Tuning a minibinder against bile acid 7-alpha dehydratase

Target, bile acid 7-alpha dehydratase from Actinomycetes: MDLAAIEDVRRLKYRYFRTLDLKLWDEFADTLAEDAVGRYGTHALGEPLVFEGRAAITEFMRANLGPAIVTVHIAHHPEITVDGDTATGSWAFEDTVIATEFGALIRGAGYYSDRYRRDADGNWRIVETGYRRIYESSQSLADTPSFALLSNMWATPTGQ

Starting binder, 63 residues: MEEKIEELEELLEKVIENHNLSDAKEAFKLIKEMEEDGDPDDDEKEYLRFIKIIIIFMVLSPH

The predicted pose of the binder on its target:
């Protein structure tokens, strides 16, 4: 068991979600191999959305997760298997999306199934990532008027 | 309402094809106009509610 590689893969997945949530797109892209494949499923599509390549994945996230879209992803319970310069990981995850322009609060949870590769520069990167949701849900903010988004770190303050 | 439904279906096709936030915002703007100005019947209200849910999950759920 290569505990150092397991820790490196653990930190890689944490960096993927941190940079996604903090909209740090250059750092987000660096968590992905150039040839990475992302499979992002939702029951509304029937089949997962499949993005081929670091650039396509990053552009999709950047285009859809602008300042008005608040996300938080939490990853837990990794089961990571390392075999030389390759690894696989299973992760429980949950997420929250707040999109006030759409009047929606979205929550879900499921499991990511990932593959990783240690590149020639010595860094681990994601080569395949995808998930299956146990559940996903939407709450209408119009139907729950007591909900108030009290802060959004991306909001432009009036007195800046 | 018939012309608005056609326009909405065209926007929905763009959302399905492109999965981008700007098309989804345009569709939601149109749906809001249809809800406020179009005097939808109960079936039309349910259709619009369902379309909003579909758009939200297509654009905001994958990641």
């Amino acid at each position: 068991m290569d505990l150092a590689a397991i820790e490196d893969v653990r930190r890689l997945k944490y960096r993927y979600f941190r940079t996604l949530d903090l909209k740090l797109w250059d750092e987000f892209a660096d968590t992905l191999a150039e040839d990475a494949v992302g499979r992002y499923g939702t029951h509304a599509l029937g089949e997962p959305l499949v993005f081929e390549g670091r650039a396509a994945i990053t552009e999709f996230m950047r285009a859809n997760l602008g300042p008005a879209i608040v996300t938080v992803h939490i990853a837990h319970h990794p089961e990571i298997t390392v075999d030389g310069d390759t690894a696989t990981g299973s992760w429980a995850f949950e997420d929250t999306v707040i999109a006030t322009e759409f009047g929606a609060l979205i929550r879900g949870a499921g499991y990511y199934s990932d593959r990783y590769r240690r590149d020639a520069d010595g860094n681990w990167r994601i080569v395949e990532t995808g998930y299956r949701r146990i559940y996903e849900s939407s709450q209408s903010l119009a139907d729950t008027p007591s909900f108030a988004l009290l802060s959004n770190m991306w909001a432009t303050p009036t007195g800046q | 309402m018939e012309e608005k439904i056609e326009e909405l279906e065209e926007l929905l096709e763009k959302v399905i094809e492109n999965h981008n936030l700007s098309d989804a915002k345009e569709a939601f703007k149109l749906i809001k106009e249809m809800e406020e100005d179009g005097d939808p019947d109960d079936d039309e209200k349910e259709y619009l509610r369902f379309i909003k849910i579909i758009i939200i999950f297509m654009v905001l759920s994958p990641h």

The site had two main parts. Binder helices 2 and 3 met a greasy patch of target I69, F102, A104 and I106, beside acidic E101. The binder's tail, L60 to H63, reached toward target Y40, L49, F60, H73 and Y131, while its backbone also hydrogen-bonded to target N64 and R133. Nothing was measured: all structures and outcomes here are computed predictions. Each mutant was built on the current lead, initially the starting binder, and compared with it.

1. F28D/I54K/I56M/L60W was a predicted loss. Binder F28, I56 and L60 had all leaned on target F102, and the mutant could not be placed reliably. Trading a ring for a charge, or crowding the patch with tryptophan, could each have hurt.

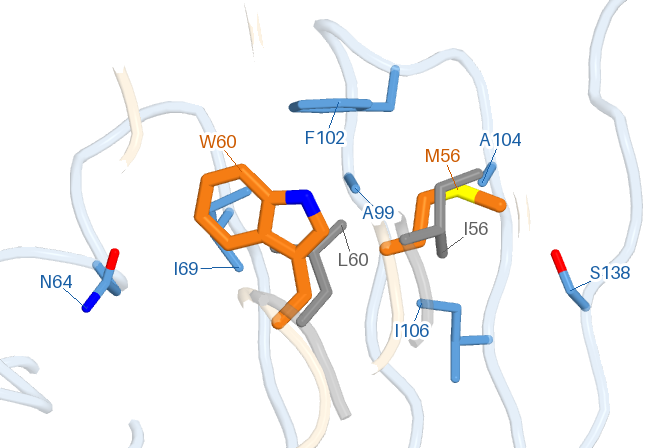
L60W and I56M near target F102, A104 and I106, with old side chains gray, new ones orange and target residues blue. These views use one predicted model apiece and draw its polar contacts as dashes; the text goes by what most predictions agree on, which may be fewer bonds.

2. L21V/L60F/S61G made little computed difference. Valine kept the backbone bond to target N64, and phenylalanine touched target A99 instead of I106. Glycine lost the hydrogen bond to target E136 but kept those to Y131 and R133, which need no side chain.

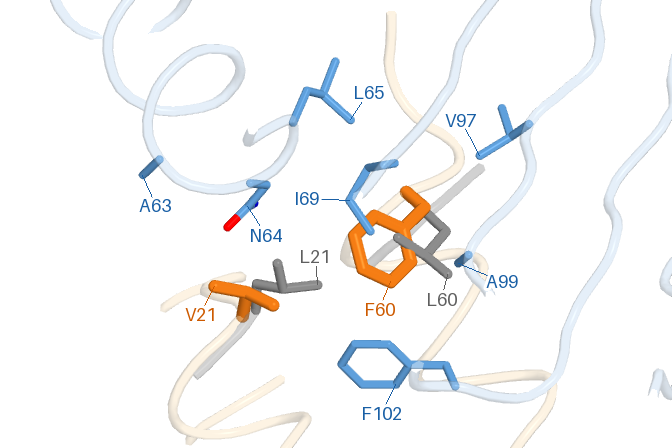
L60F and L21V near target N64, I69, A99 and F102.

3. K25E/F28Y underperformed in silico, with no dependable bound structure. Binder K25 had formed a salt bridge with target E101, so repulsion is a plausible cause, though the hydroxyl added near target F102 may also have mattered.

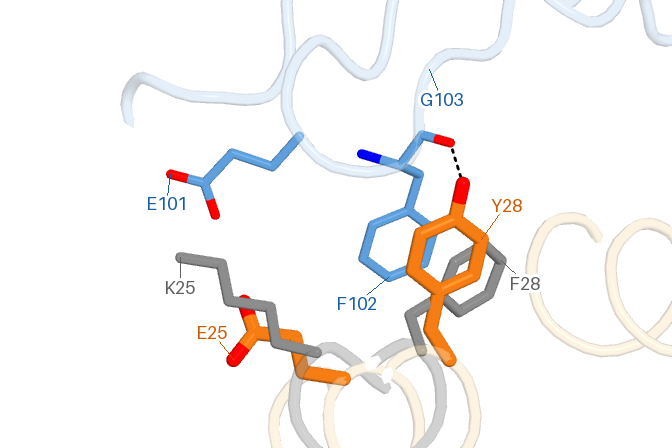
K25E and F28Y beside target E101 and F102.

4. A24L/I54A/I56E/S61N came out far behind in the prediction, its placement uncertain. Binder I56 had rested on target F102, A104 and I106, where a carboxylate would probably lose water without finding a partner.

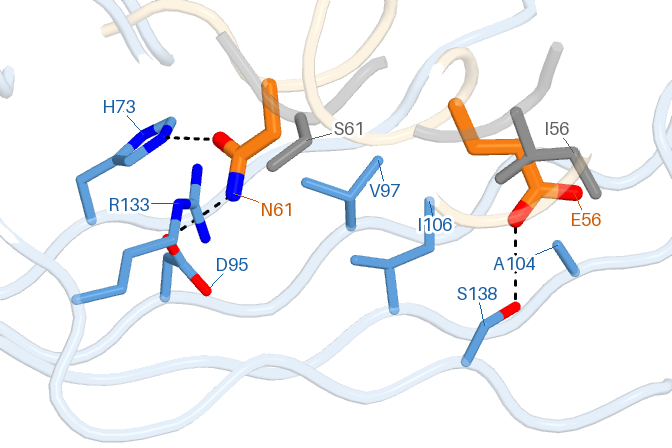
S61N and I56E near target A104, I106 and R133.

5. F57M/M58N/H63Y was computed to be about neutral. Methionine still reached target E136, and asparagine still touched target L45. Tyrosine gave up the side-chain hydrogen bond to target H73 but packed against target F60, M61, N64 and L65, perhaps a fair exchange.

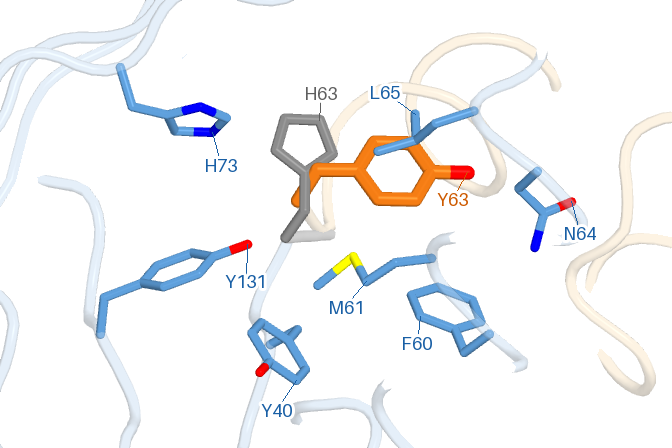
H63Y among target F60, M61, L65 and H73.

6. H19S/V59M/S61N produced a large predicted loss and no trustworthy complex. All three positions had made backbone hydrogen bonds, to target N64 or to Y131 and R133, which the new side chains may have disturbed. S61N also appeared in mutant 4, making it a suspect.

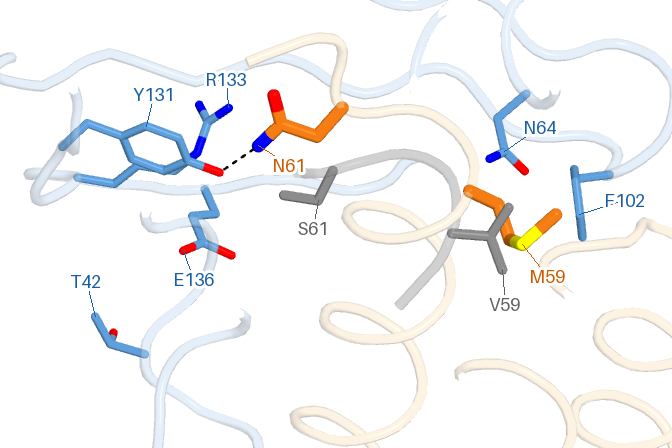
S61N and V59M near target N64, Y131 and R133.

7. L21F/K25F/P62L ran level with the current lead in silico. Leucine kept proline's contacts and added target G41, T42 and L45. Binder F25 packed on target E101 and F102 but could not form the salt bridge, so gains and costs may have cancelled.

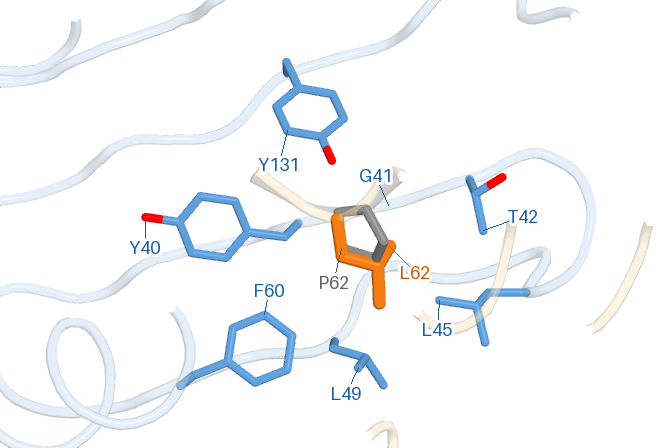
P62L among target Y40, T42, L45, L49 and F60.

8. K29R/I54Q/F57Q/P62L was a predicted gain and became the current lead. Leucine again spread onto target G41 and T42. Glutamine 57 replaced a ring lying against target E136 with a hydrogen bond to it, plausibly a better match for an acid, while binder S61 lost its own bond there. Positions 29 and 54 made no lasting contact. Given mutant 7, P62L cannot simply take the credit.

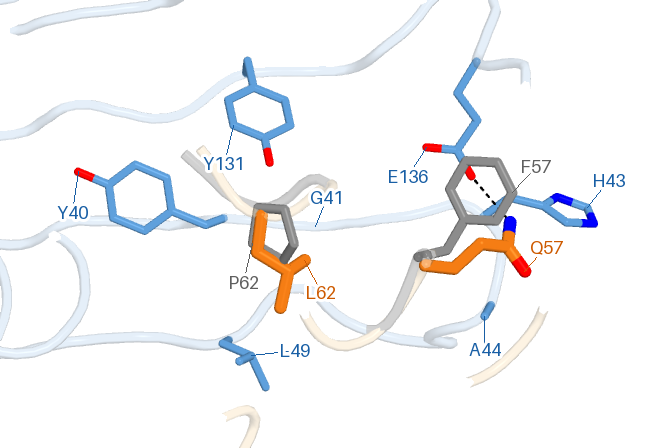
P62L and F57Q near target Y40, A44, L49 and E136.

9. N20T/M58L left the prediction essentially unchanged and was not kept. Leucine covered target A44 and L45 as methionine had, and binder position 20 still only grazed target N64.

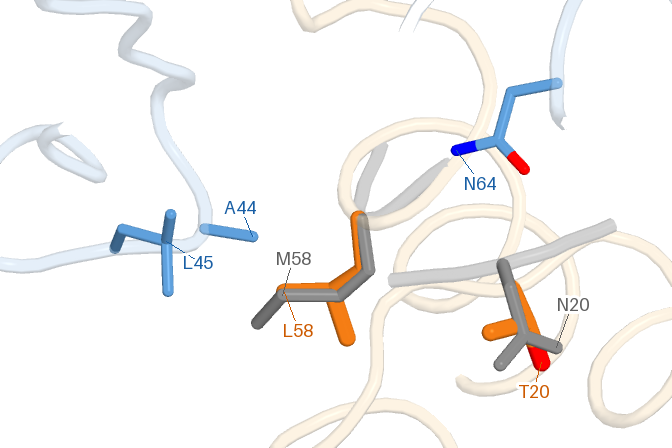
M58L and N20T near target A44, L45 and N64.

10. L11M/L21V/S61T outperformed the current lead in silico and replaced it. Valine let go of target I69, threonine kept the backbone bonds, and M11 stayed off the interface. Binder Q57 gained a hydrogen bond to target T42. Threonine's branching may have steadied the tail, but no mutant isolated it.

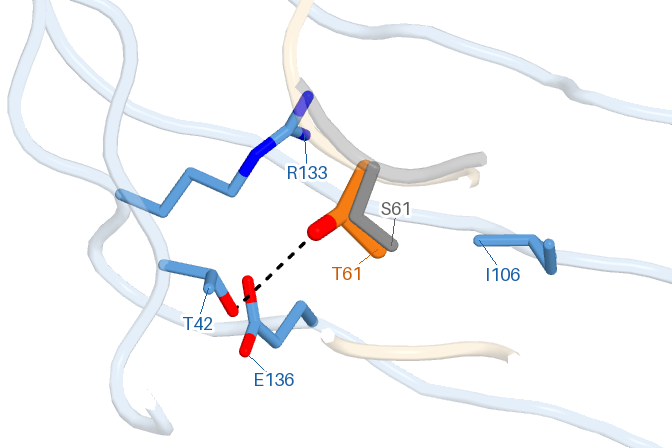
S61T near target T42, R133 and E136.

11. K25L/L30F was computed to be favorable, and both swaps were carried forward. Leucine packed on target E101 and F102, while binder R29, introduced in mutant 8, took over the salt bridge to E101. The design thus seemed to gain a greasy contact without losing its charge pair. Binder F30 made no steady target contact.

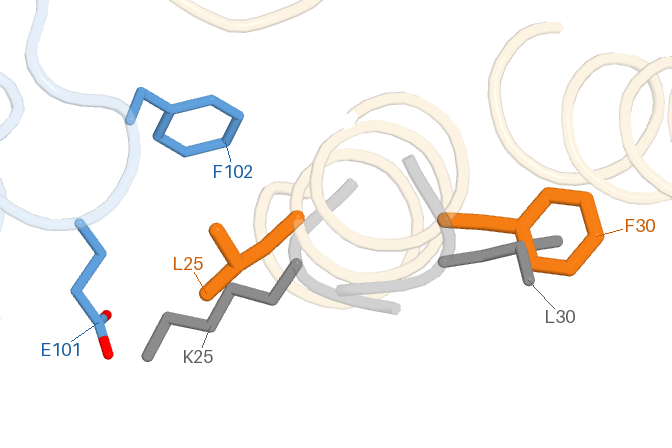
K25L and L30F near target E101 and F102.

12. A24R/L25E/L62Y underperformed badly in silico. Tyrosine kept only target F60, losing Y40, G41 and L49, as if too bulky for leucine's niche. Glutamate again sat by target E101. Arginine found a hydrogen bond to target N64, while binder T61 lost its backbone bond to R133.

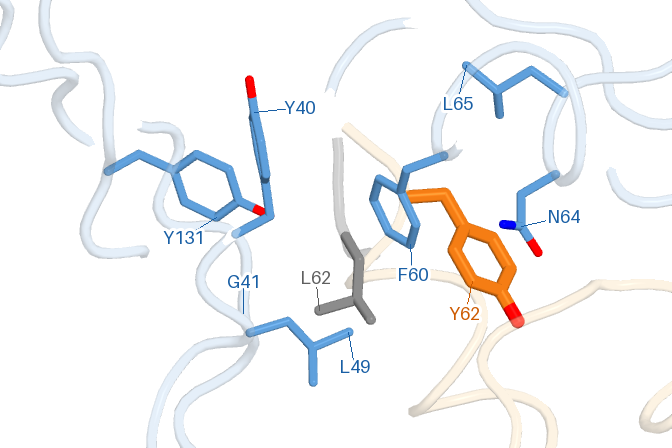
L62Y near target Y40, L49 and F60.

13. A24I/F28W/I55V/T61A brought no clear predicted change. Isoleucine and tryptophan both stayed on target F102, and valine had no steady contact. Alanine shifted to target G41 and T42, losing the backbone bonds to Y131 and R133. Packing of binder I56 on target F102 and A104 may have compensated.

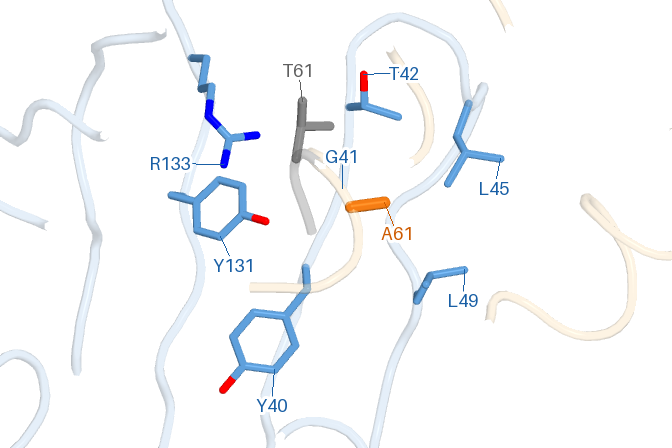
T61A near target G41, T42, Y131 and R133.

14. V21E/I55A was computed to be strongly unfavorable. Glutamate kept the backbone bond to target N64 but lay against greasy I69 and F102, close to acidic E101. That mismatch seems the likelier cause, since binder I55 had only brushed F102.

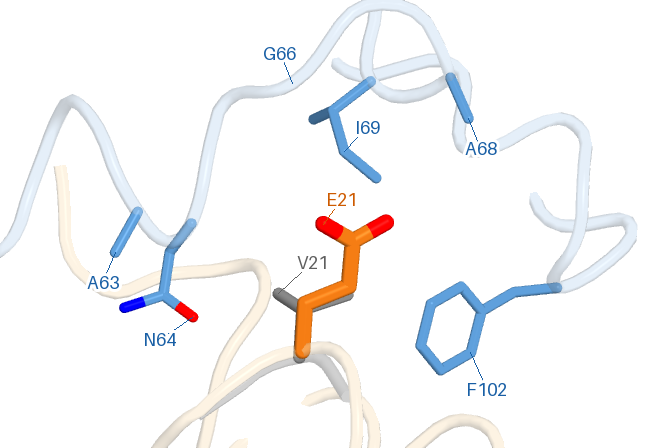
V21E near target N64, I69 and F102.

15. A24D/T61S came out behind in the prediction. Aspartate put a charge against target F102, probably a poor fit, and serine lost threonine's packing on target E136. Hydrogen bonds from binder Q57 to E136 and from H63's backbone to target Y131 also disappeared.

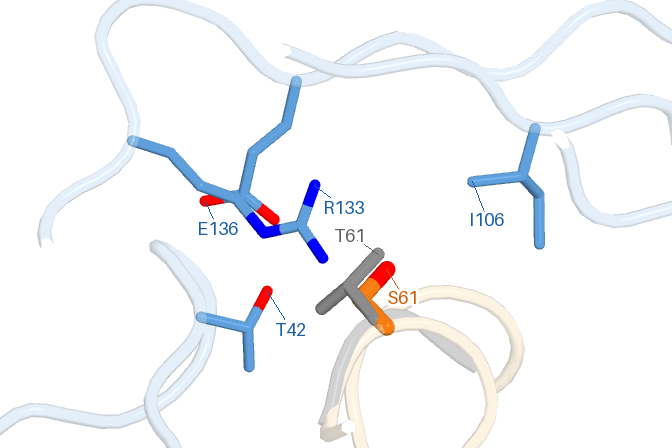
T61S near target T42, R133 and E136.

16. V21A/F28L/I55Q/L62E gave a steep predicted loss, and the binding mode was unresolved. The swaps shrank the side chains covering target F102 and put an acid where leucine had met target Y40, L49 and F60. Either could explain the result.

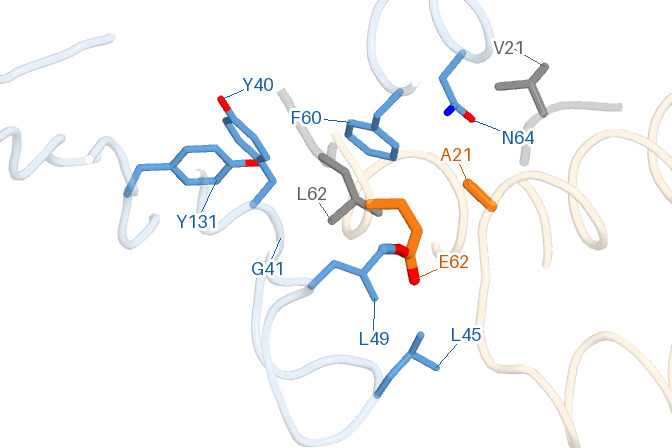
L62E and V21A near target Y40, L49, F60 and N64.

17. R49Q/Q57R/M58L/L62P was computed to be unfavorable. Arginine formed a salt bridge with target E136 but lost glutamine's contacts with T42 and A44, and proline gave up target G41. Binder L58 packed on A44, and position 49 stayed clear of the target. The charge pair apparently did not repay the lost fit.

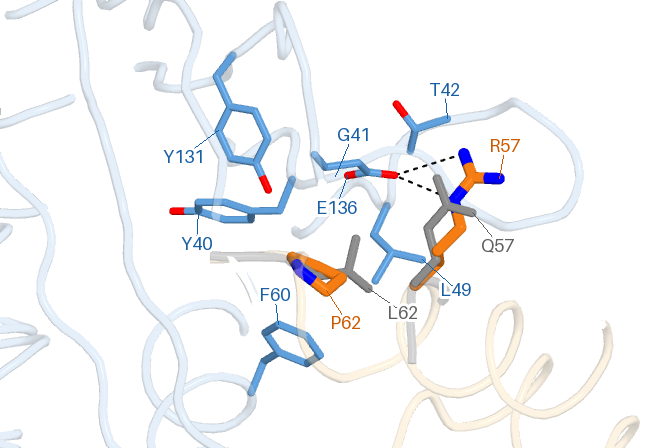
L62P and Q57R near target G41, T42 and E136.

18. L12F/A24G/E46K/I56L came out ahead in the prediction and was kept. Where isoleucine had touched only target I106, leucine reached F102, A104 and I106, and binder V59 also settled on F102. Glycine hardly touched that ring and may have made room. Positions 12 and 46 had no steady contact, though indirect effects remain possible.

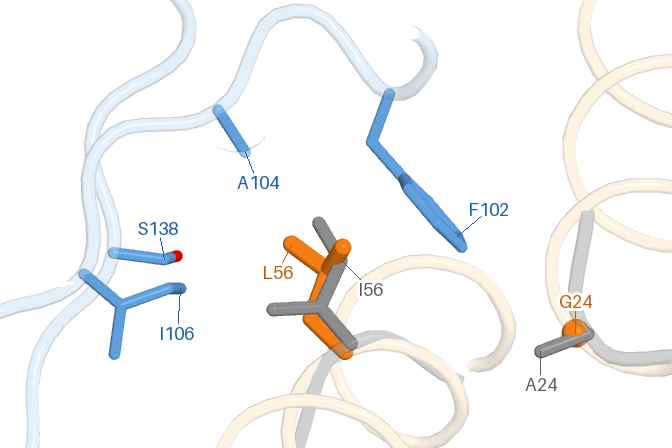
I56L and A24G near target F102, A104 and I106.

Mutant 18 was the best design overall, combining the swaps of mutants 8, 10, 11 and 18. It came out far ahead of the start in the prediction, with a confidently modelled interface.

Final binder: MEEKIEELEEMFEKVIENHNVSDGLEAFRFIKEMEEDGDPDDDEKKYLRFIKIQILQMVLTLH

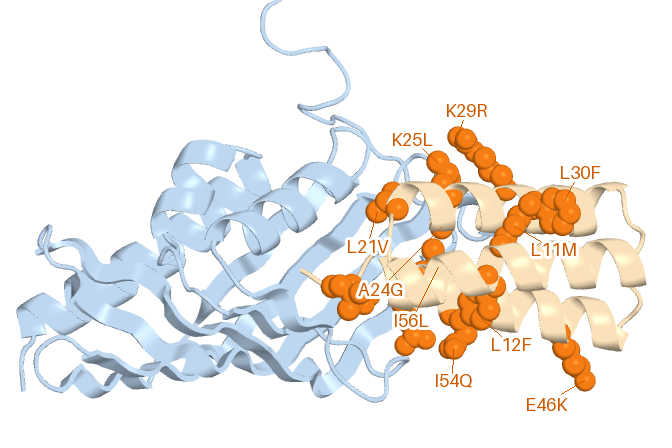
The final complex, with the target pale blue, the binder pale orange and side chains that differ from the start as orange spheres.

Because swaps always came in groups, preferences at single positions are inferences. The predictions favored a hydrophobic collar around target F102 and I106, made of binder V21, L25, F28, L56, V59 and L60. Glycine or alanine suited position 24, though isoleucine was tolerated. Target E101 was matched by a nearby positive charge, finally binder R29, and target E136 by a hydrogen bond from Q57.

In the tail, the predictions favored threonine at 61, with its backbone bonded to target Y131 and R133, and leucine at 62, against target Y40, L49 and F60. Histidine at 63 hydrogen-bonded to target H73, with tyrosine a tolerated alternative.

The main thing to avoid was acid on the hydrophobic face: every mutant with one at binder position 21, 24, 25, 28, 56 or 62 was a predicted loss. Tryptophan at 60, asparagine at 61 and tyrosine at 62 also appeared only in mutants that came out behind in the prediction.